# Designing a minibinder for an Archease domain-containing protein

The target is an Archease domain-containing protein from unclassified candidate division Zixibacteria.

Target sequence: MPYKYTDIYSTADVGMIVTGRSLNELFADAALGLTEVVVDLEGLDDGRQIDIELEADSLDDLFFIWLSEVVYHKDADSFLVKKVNVNIETVGRIKLKAELYGDTIDPLRHTLKVDVKAVTLYRLKVEQINDHWRGEAVFDL

Starting binder: DSDEAYRRFRREVEAFLEAGETEFEFRLPDLSFYITYRPSKDGKSSELDVHYDEEKPTPEEIRLAGLMVYYIERRAKIAR

All structures and binding outcomes here are computed predictions, not measurements.

## The target's Leu121 patch and acidic side chains

Is the Tyr6Val variant predicted to match, exceed or fall short of the incumbent, the best design so far? It falls far short. Tyr6, in the binder's first helix, rests against target Phe64 and Leu121. Valine, probably too short to reach them, meets Thr120 instead, and binder Asp3 loses its hydrogen bonds to the target backbone.

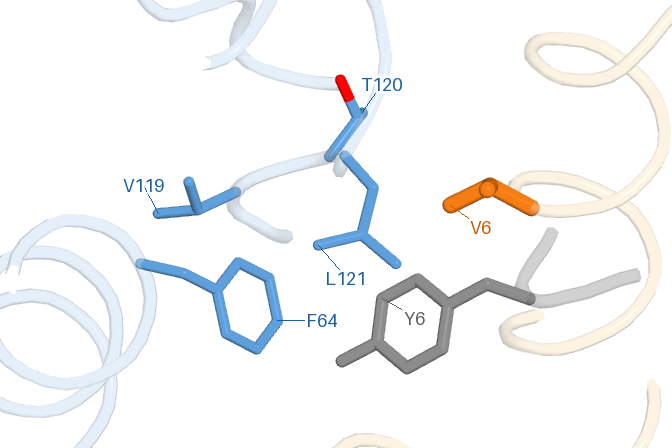
Tyr6Val near target Phe64, Thr120 and Leu121, with the old side chain gray, the new one orange and target residues blue. The close-ups each come from a single predicted structure, whose polar contacts are dashed; the description keeps to bonds found in a majority of the models.

Are Arg7Gln and Arg75His together likely to hurt the interaction? Yes, severely. Arg7 gives up its salt bridge to target Asp140, and Arg75, in the second helix, its bridge to target Asp75. Neither replacement offers a dependable positive charge, but their effects cannot be separated here.

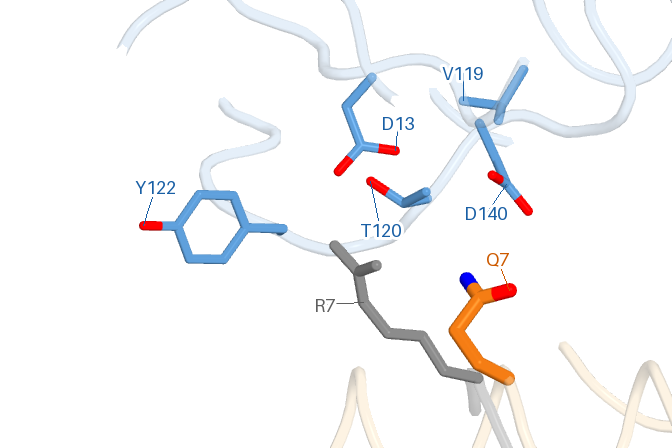
Arg7Gln near target Asp13, Thr120 and Asp140.

Gain, loss or no change from Arg63His? A predicted loss. Histidine still touches target Asp61, but a hydrogen bond replaces the salt bridge, suggesting that charge matters at this second-helix position.

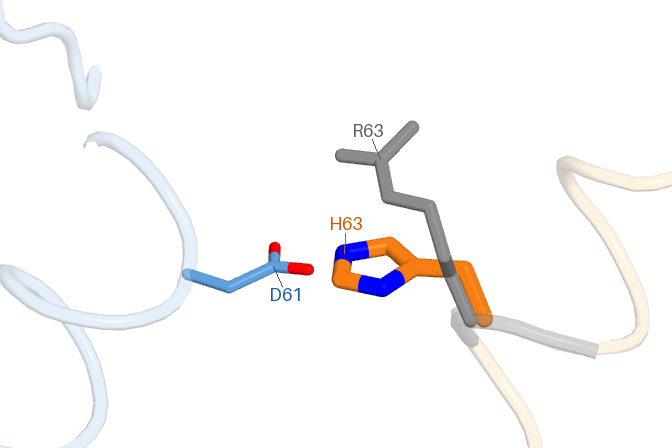
Arg63His beside target Asp61.

Which is expected to bind more tightly, the incumbent or a variant with Arg63Lys and Tyr70Lys? The incumbent, by far; the variant cannot be placed reliably on the target. Lysine preserves the charge that faced Asp61, but lacks the ring that binder Tyr70 lays against target Ile65, Ser68 and Glu69. Either replacement could be responsible.

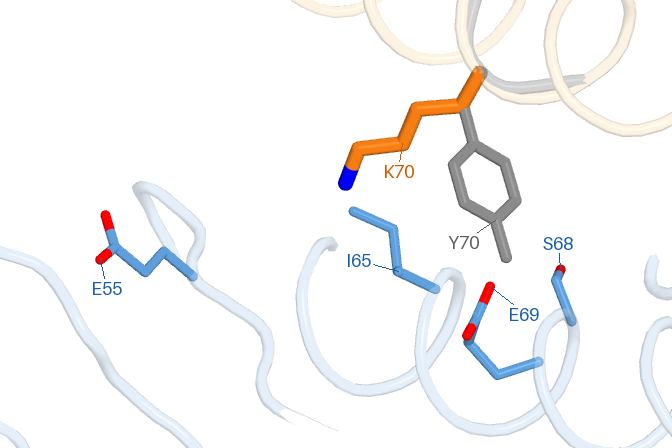
Tyr70Lys laid onto the earlier design's pose, near target Ile65, Ser68 and Glu69.

## The target's Lys117–Tyr122 stretch and Asp75

Which way does Glu14Arg move predicted binding? Upward. Glu14, in the first helix, has no lasting contact, whereas arginine lies against target Lys117 and hydrogen-bonds to its backbone. Removing a negative charge near the target's acidic residues may also help. Although binder Arg7 loses its bridge to Asp140, this variant becomes the incumbent.

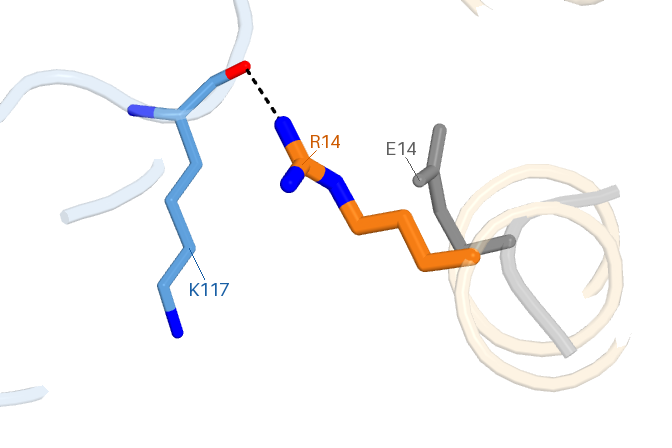
Glu14Arg beside target Lys117.

Does Asp3Glu match, exceed or fall short of the incumbent's predicted binding? It roughly matches it, and Asp3 stays. Aspartate hydrogen-bonds to the backbone of target Leu121 and Tyr122. The longer glutamate keeps the Leu121 bond and adds contact with Thr120, so either acid appears to suit this loop.

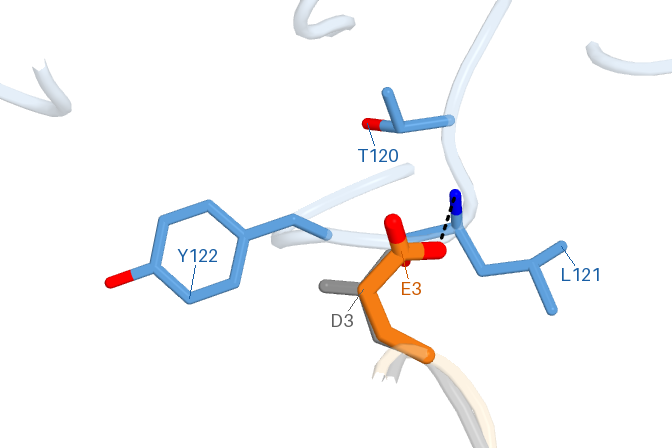
Asp3Glu near target Thr120, Leu121 and Tyr122.

Is Arg75Asn likely to weaken binding? Yes, greatly. Short, neutral asparagine loses the salt bridge to target Asp75 and finds no other partner. This suggests that losing Arg75 could alone account for the earlier result with Arg7Gln and Arg75His.

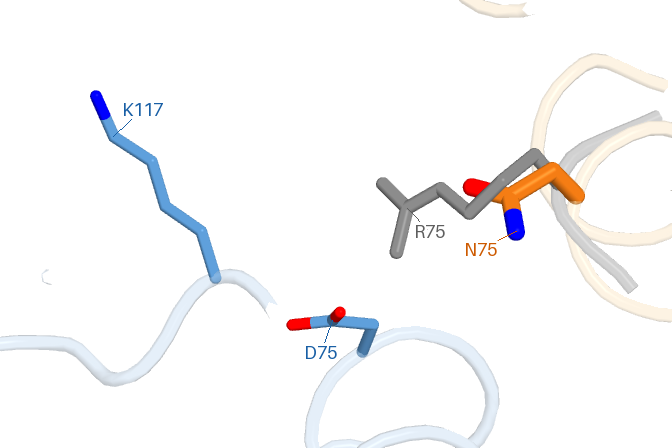
Arg75Asn near target Asp75 and Lys117.

Gain, loss or no change from Asp3Leu with Lys77Ala? A large predicted loss. Leucine touches target Thr120 and Tyr122, but its side chain cannot hydrogen-bond to the loop, and binder Tyr6 slips off Phe64 and Leu121. Position 77 only grazes target Tyr72 before and after, making Asp3Leu the likelier cause, though it is not isolated.

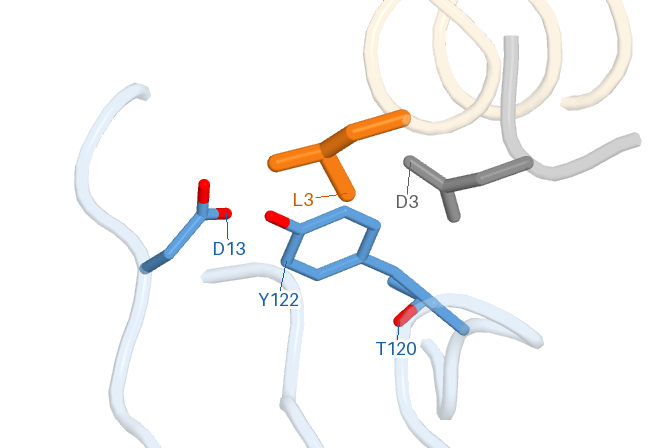
Asp3Leu near target Asp13, Thr120 and Tyr122, with the old binder laid onto the new pose.

## Around target Phe64 and Asp61

Which should bind more tightly, the incumbent or a variant with Leu64Met and Leu67Thr? The incumbent, by a wide predicted margin; the variant has no trustworthy placement. In the second helix, Leu64 only brushes target Leu121, while Leu67 sits against Phe64 and Leu121. Small, polar threonine plausibly covers that nonpolar patch poorly, though methionine may contribute.

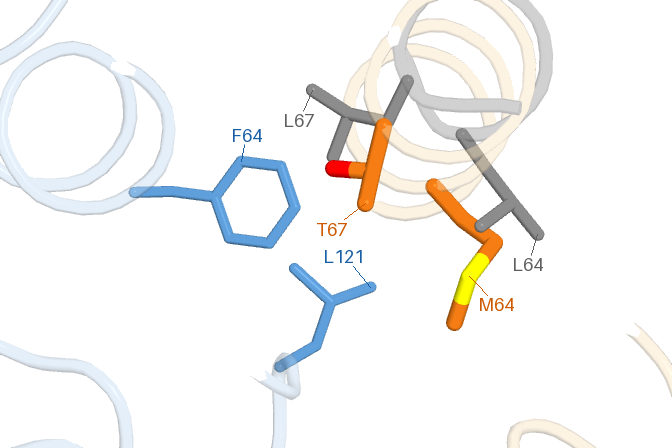
Leu67Thr and Leu64Met near target Phe64 and Leu121.

In which direction does Leu67Phe shift predicted binding? Upward, and it is carried forward. Phenylalanine keeps leucine's contacts with target Phe64 and Leu121 and also reaches Asp61, probably filling the space better. Elsewhere, binder Arg7 gains a salt bridge to Asp13, and Tyr70 trades contact with Ile65 for closer engagement of Glu69.

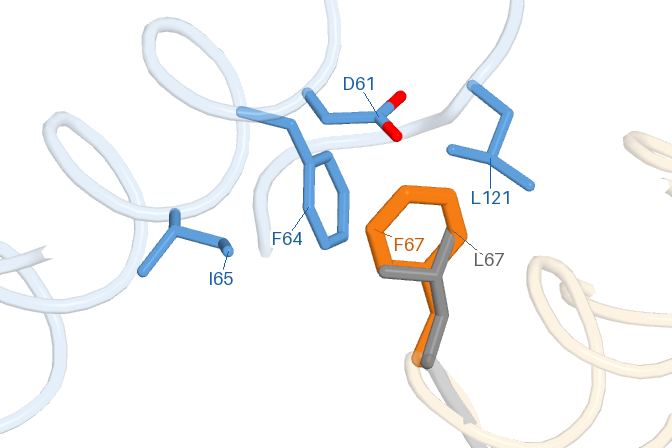
Leu67Phe among target Asp61, Phe64, Ile65 and Leu121.

Does Tyr6Ile with Leu64Val match, exceed or fall short of the incumbent? Its predicted binding falls far short, with no dependable bound arrangement. Both replacements face the Leu121 region and branch close to the backbone, which helices tend to disfavor. The result echoes Tyr6Val, but neither replacement can be singled out.

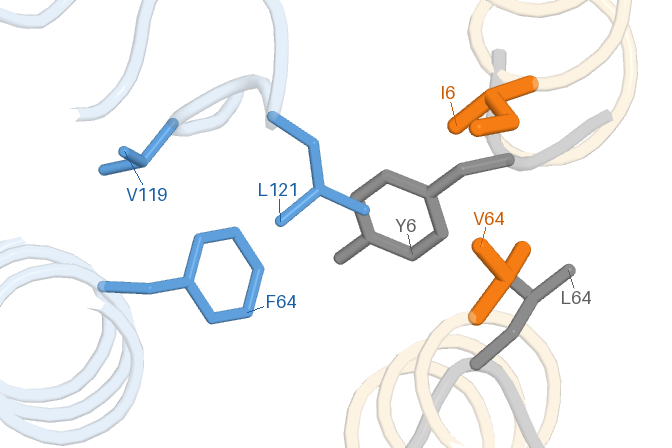
Tyr6Ile and Leu64Val near target Phe64, Val119 and Leu121.

Would Arg63Met be expected to hurt the interaction? Yes, badly. Methionine still touches target Asp61 but offers neither a salt bridge nor histidine's hydrogen bond, and binder Tyr70 loosens its hold on Glu69. Touching Asp61 without a polar interaction appears insufficient.

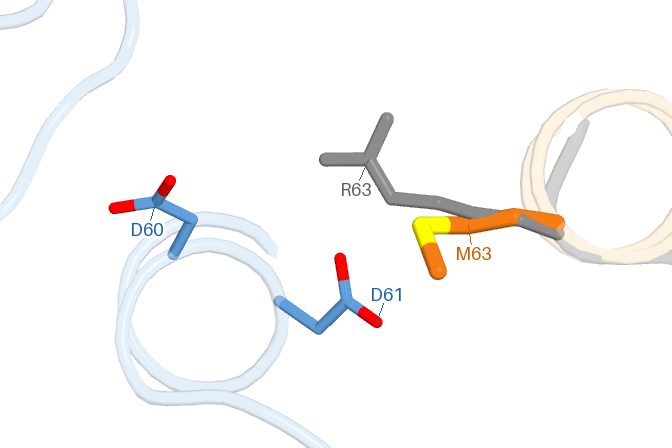
Arg63Met near target Asp60 and Asp61.

## The rim and the central contacts

Gain, loss or no change from Ser2Asp with Ile72Leu? A predicted gain, and both enter the incumbent. Binder position 2 only skims target Leu121 and position 72 stays clear of the target, before and after, so contacts do not explain it. Aspartate near a helix's start and leucine within a helix might each steady the fold.

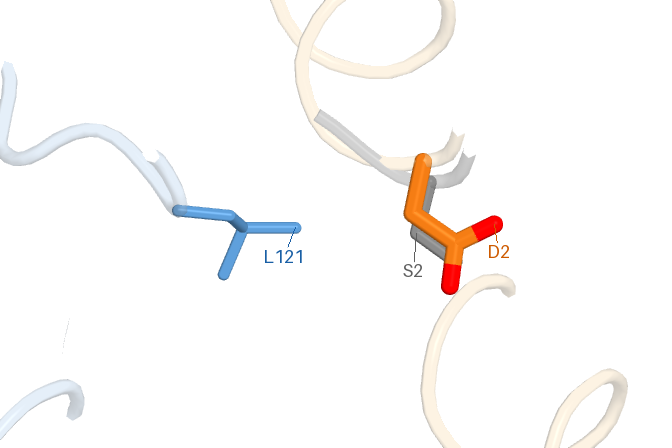
Ser2Asp near target Leu121.

Which is predicted to bind more tightly, the Arg14Ser variant or the incumbent? Neither; they look equivalent, and Arg14 stays. Serine gives up the contacts with target Lys117 at no evident cost. The earlier gain at this position may therefore owe more to removing glutamate than to adding arginine.

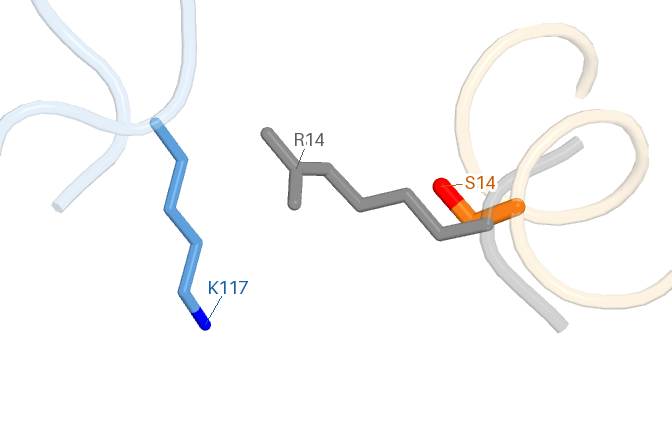
Arg14Ser beside target Lys117.

Which way does Arg74Glu send predicted binding? Sharply downward, leaving no credible model of the complex. Arg74, in the second helix, forms a salt bridge with target Glu69 and leans on Tyr72. Reversing its charge probably turns attraction into repulsion.

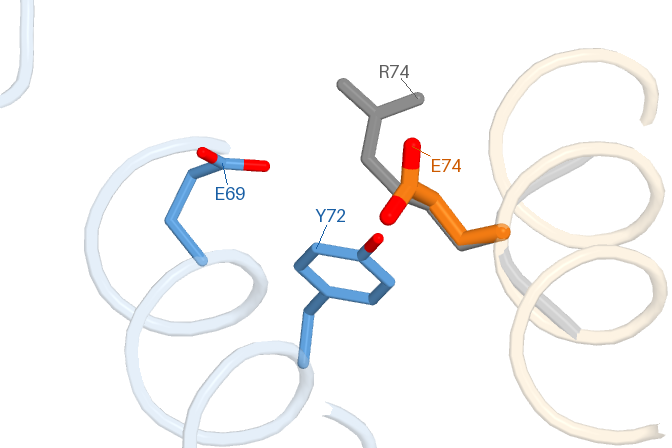
Arg74Glu laid onto the earlier design's pose, near target Glu69 and Tyr72.

Does Phe67Leu with Glu73Lys match, exceed or fall short of the incumbent's predicted binding? It falls far short. Leucine keeps target Phe64 and Leu121 but no longer reaches Asp61, undoing an earlier gain. Binder position 73 has no stable target contact with either residue, yet its charge reversal may add to the loss.

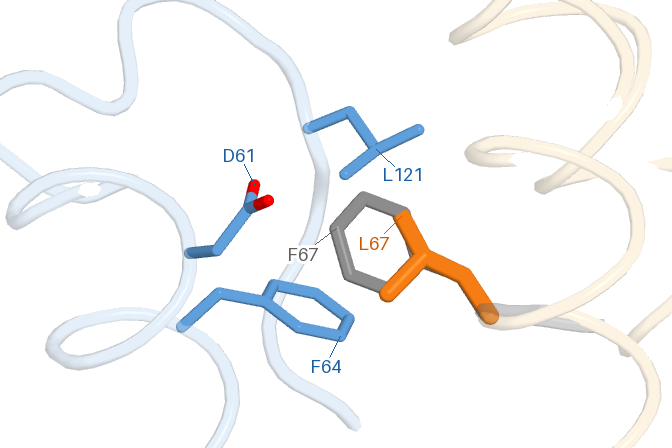
Phe67Leu near target Asp61, Phe64 and Leu121.

Are Asp3Arg and Tyr70Phe together likely to impair binding? Yes, heavily. Both positions stay in contact, but Arg3 lacks the hydrogen bonds to the backbone of target Leu121 and Tyr122, and Phe70 lacks the hydroxyl to bond with Glu69. Binder Arg7 also loses its bridges to Asp13 and Asp140. The lost polar interactions probably matter, in unknown shares.

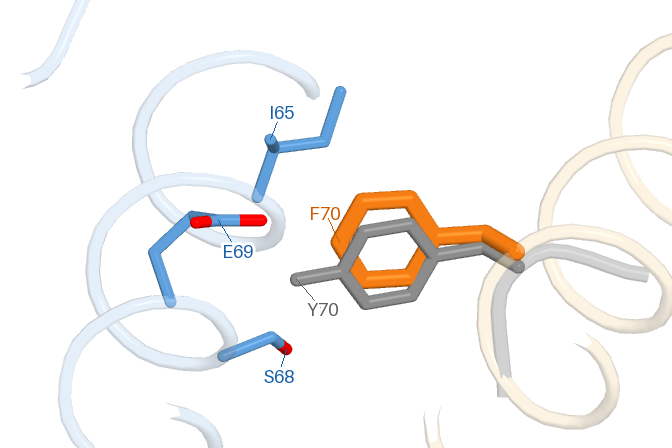
Tyr70Phe near target Ile65, Ser68 and Glu69.

Gain, loss or no change from Tyr6Leu? No appreciable predicted change, so Tyr6 stays. Unlike valine, leucine still reaches target Phe64 and Leu121, suggesting that nonpolar reach matters more than a ring. Binder Arg7 loses its bridge to Asp140, while Arg10 gains a hydrogen bond to the backbone of Val119.

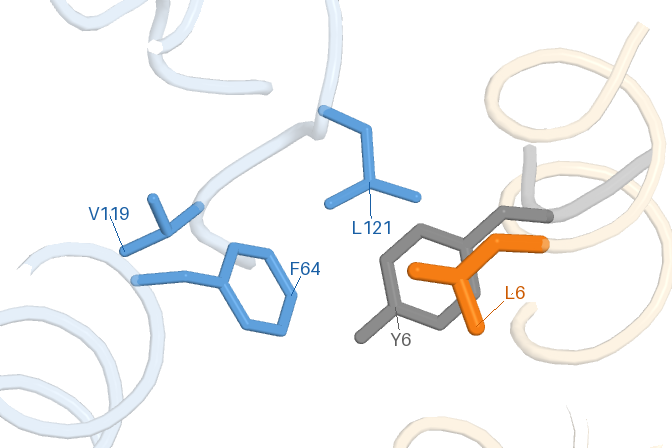
Tyr6Leu near target Phe64, Val119 and Leu121.

## What this target wants from a binder

The best design carries Ser2Asp, Glu14Arg, Leu67Phe and Ile72Leu. Its interface is modelled with confidence, and its predicted binding is far better than the starting binder's.

Best design: DDDEAYRRFRREVRAFLEAGETEFEFRLPDLSFYITYRPSKDGKSSELDVHYDEEKPTPEEIRLAGFMVYYLERRAKIAR

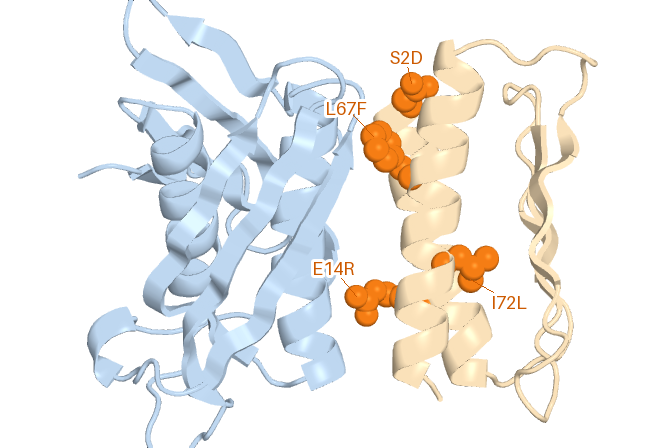
The whole final complex, with the target pale blue, the binder pale orange and side chains that differ from the start as orange spheres.

The predictions favor nonpolar side chains that reach target Phe64 and Leu121: tyrosine or leucine at binder position 6, and phenylalanine at 67. Around that patch, they favor aspartate or glutamate at 3 to hydrogen-bond with the Leu121 backbone, and arginines at 63, 74 and 75 to pair with target Asp61, Glu69 and Asp75.

Binder Tyr70 looks worth keeping, though it is only replaced alongside other residues. The same holds for Arg7, whose salt bridges come and go. Binder Arg10, against target Ala118 and Asp140, and Ile78, against Tyr72, Asp75 and Ala76, also form part of the interface but are untested. Position 14 accepts arginine or serine, and Asp2 and Leu72 are favored as a pair.

The predictions argue against valine at 6, glutamate at 14 or 74, and neutral residues at 63 or 75. Less certainly, they also disfavor threonine at 67 and side chains at 3 that cannot accept the loop's hydrogen bonds.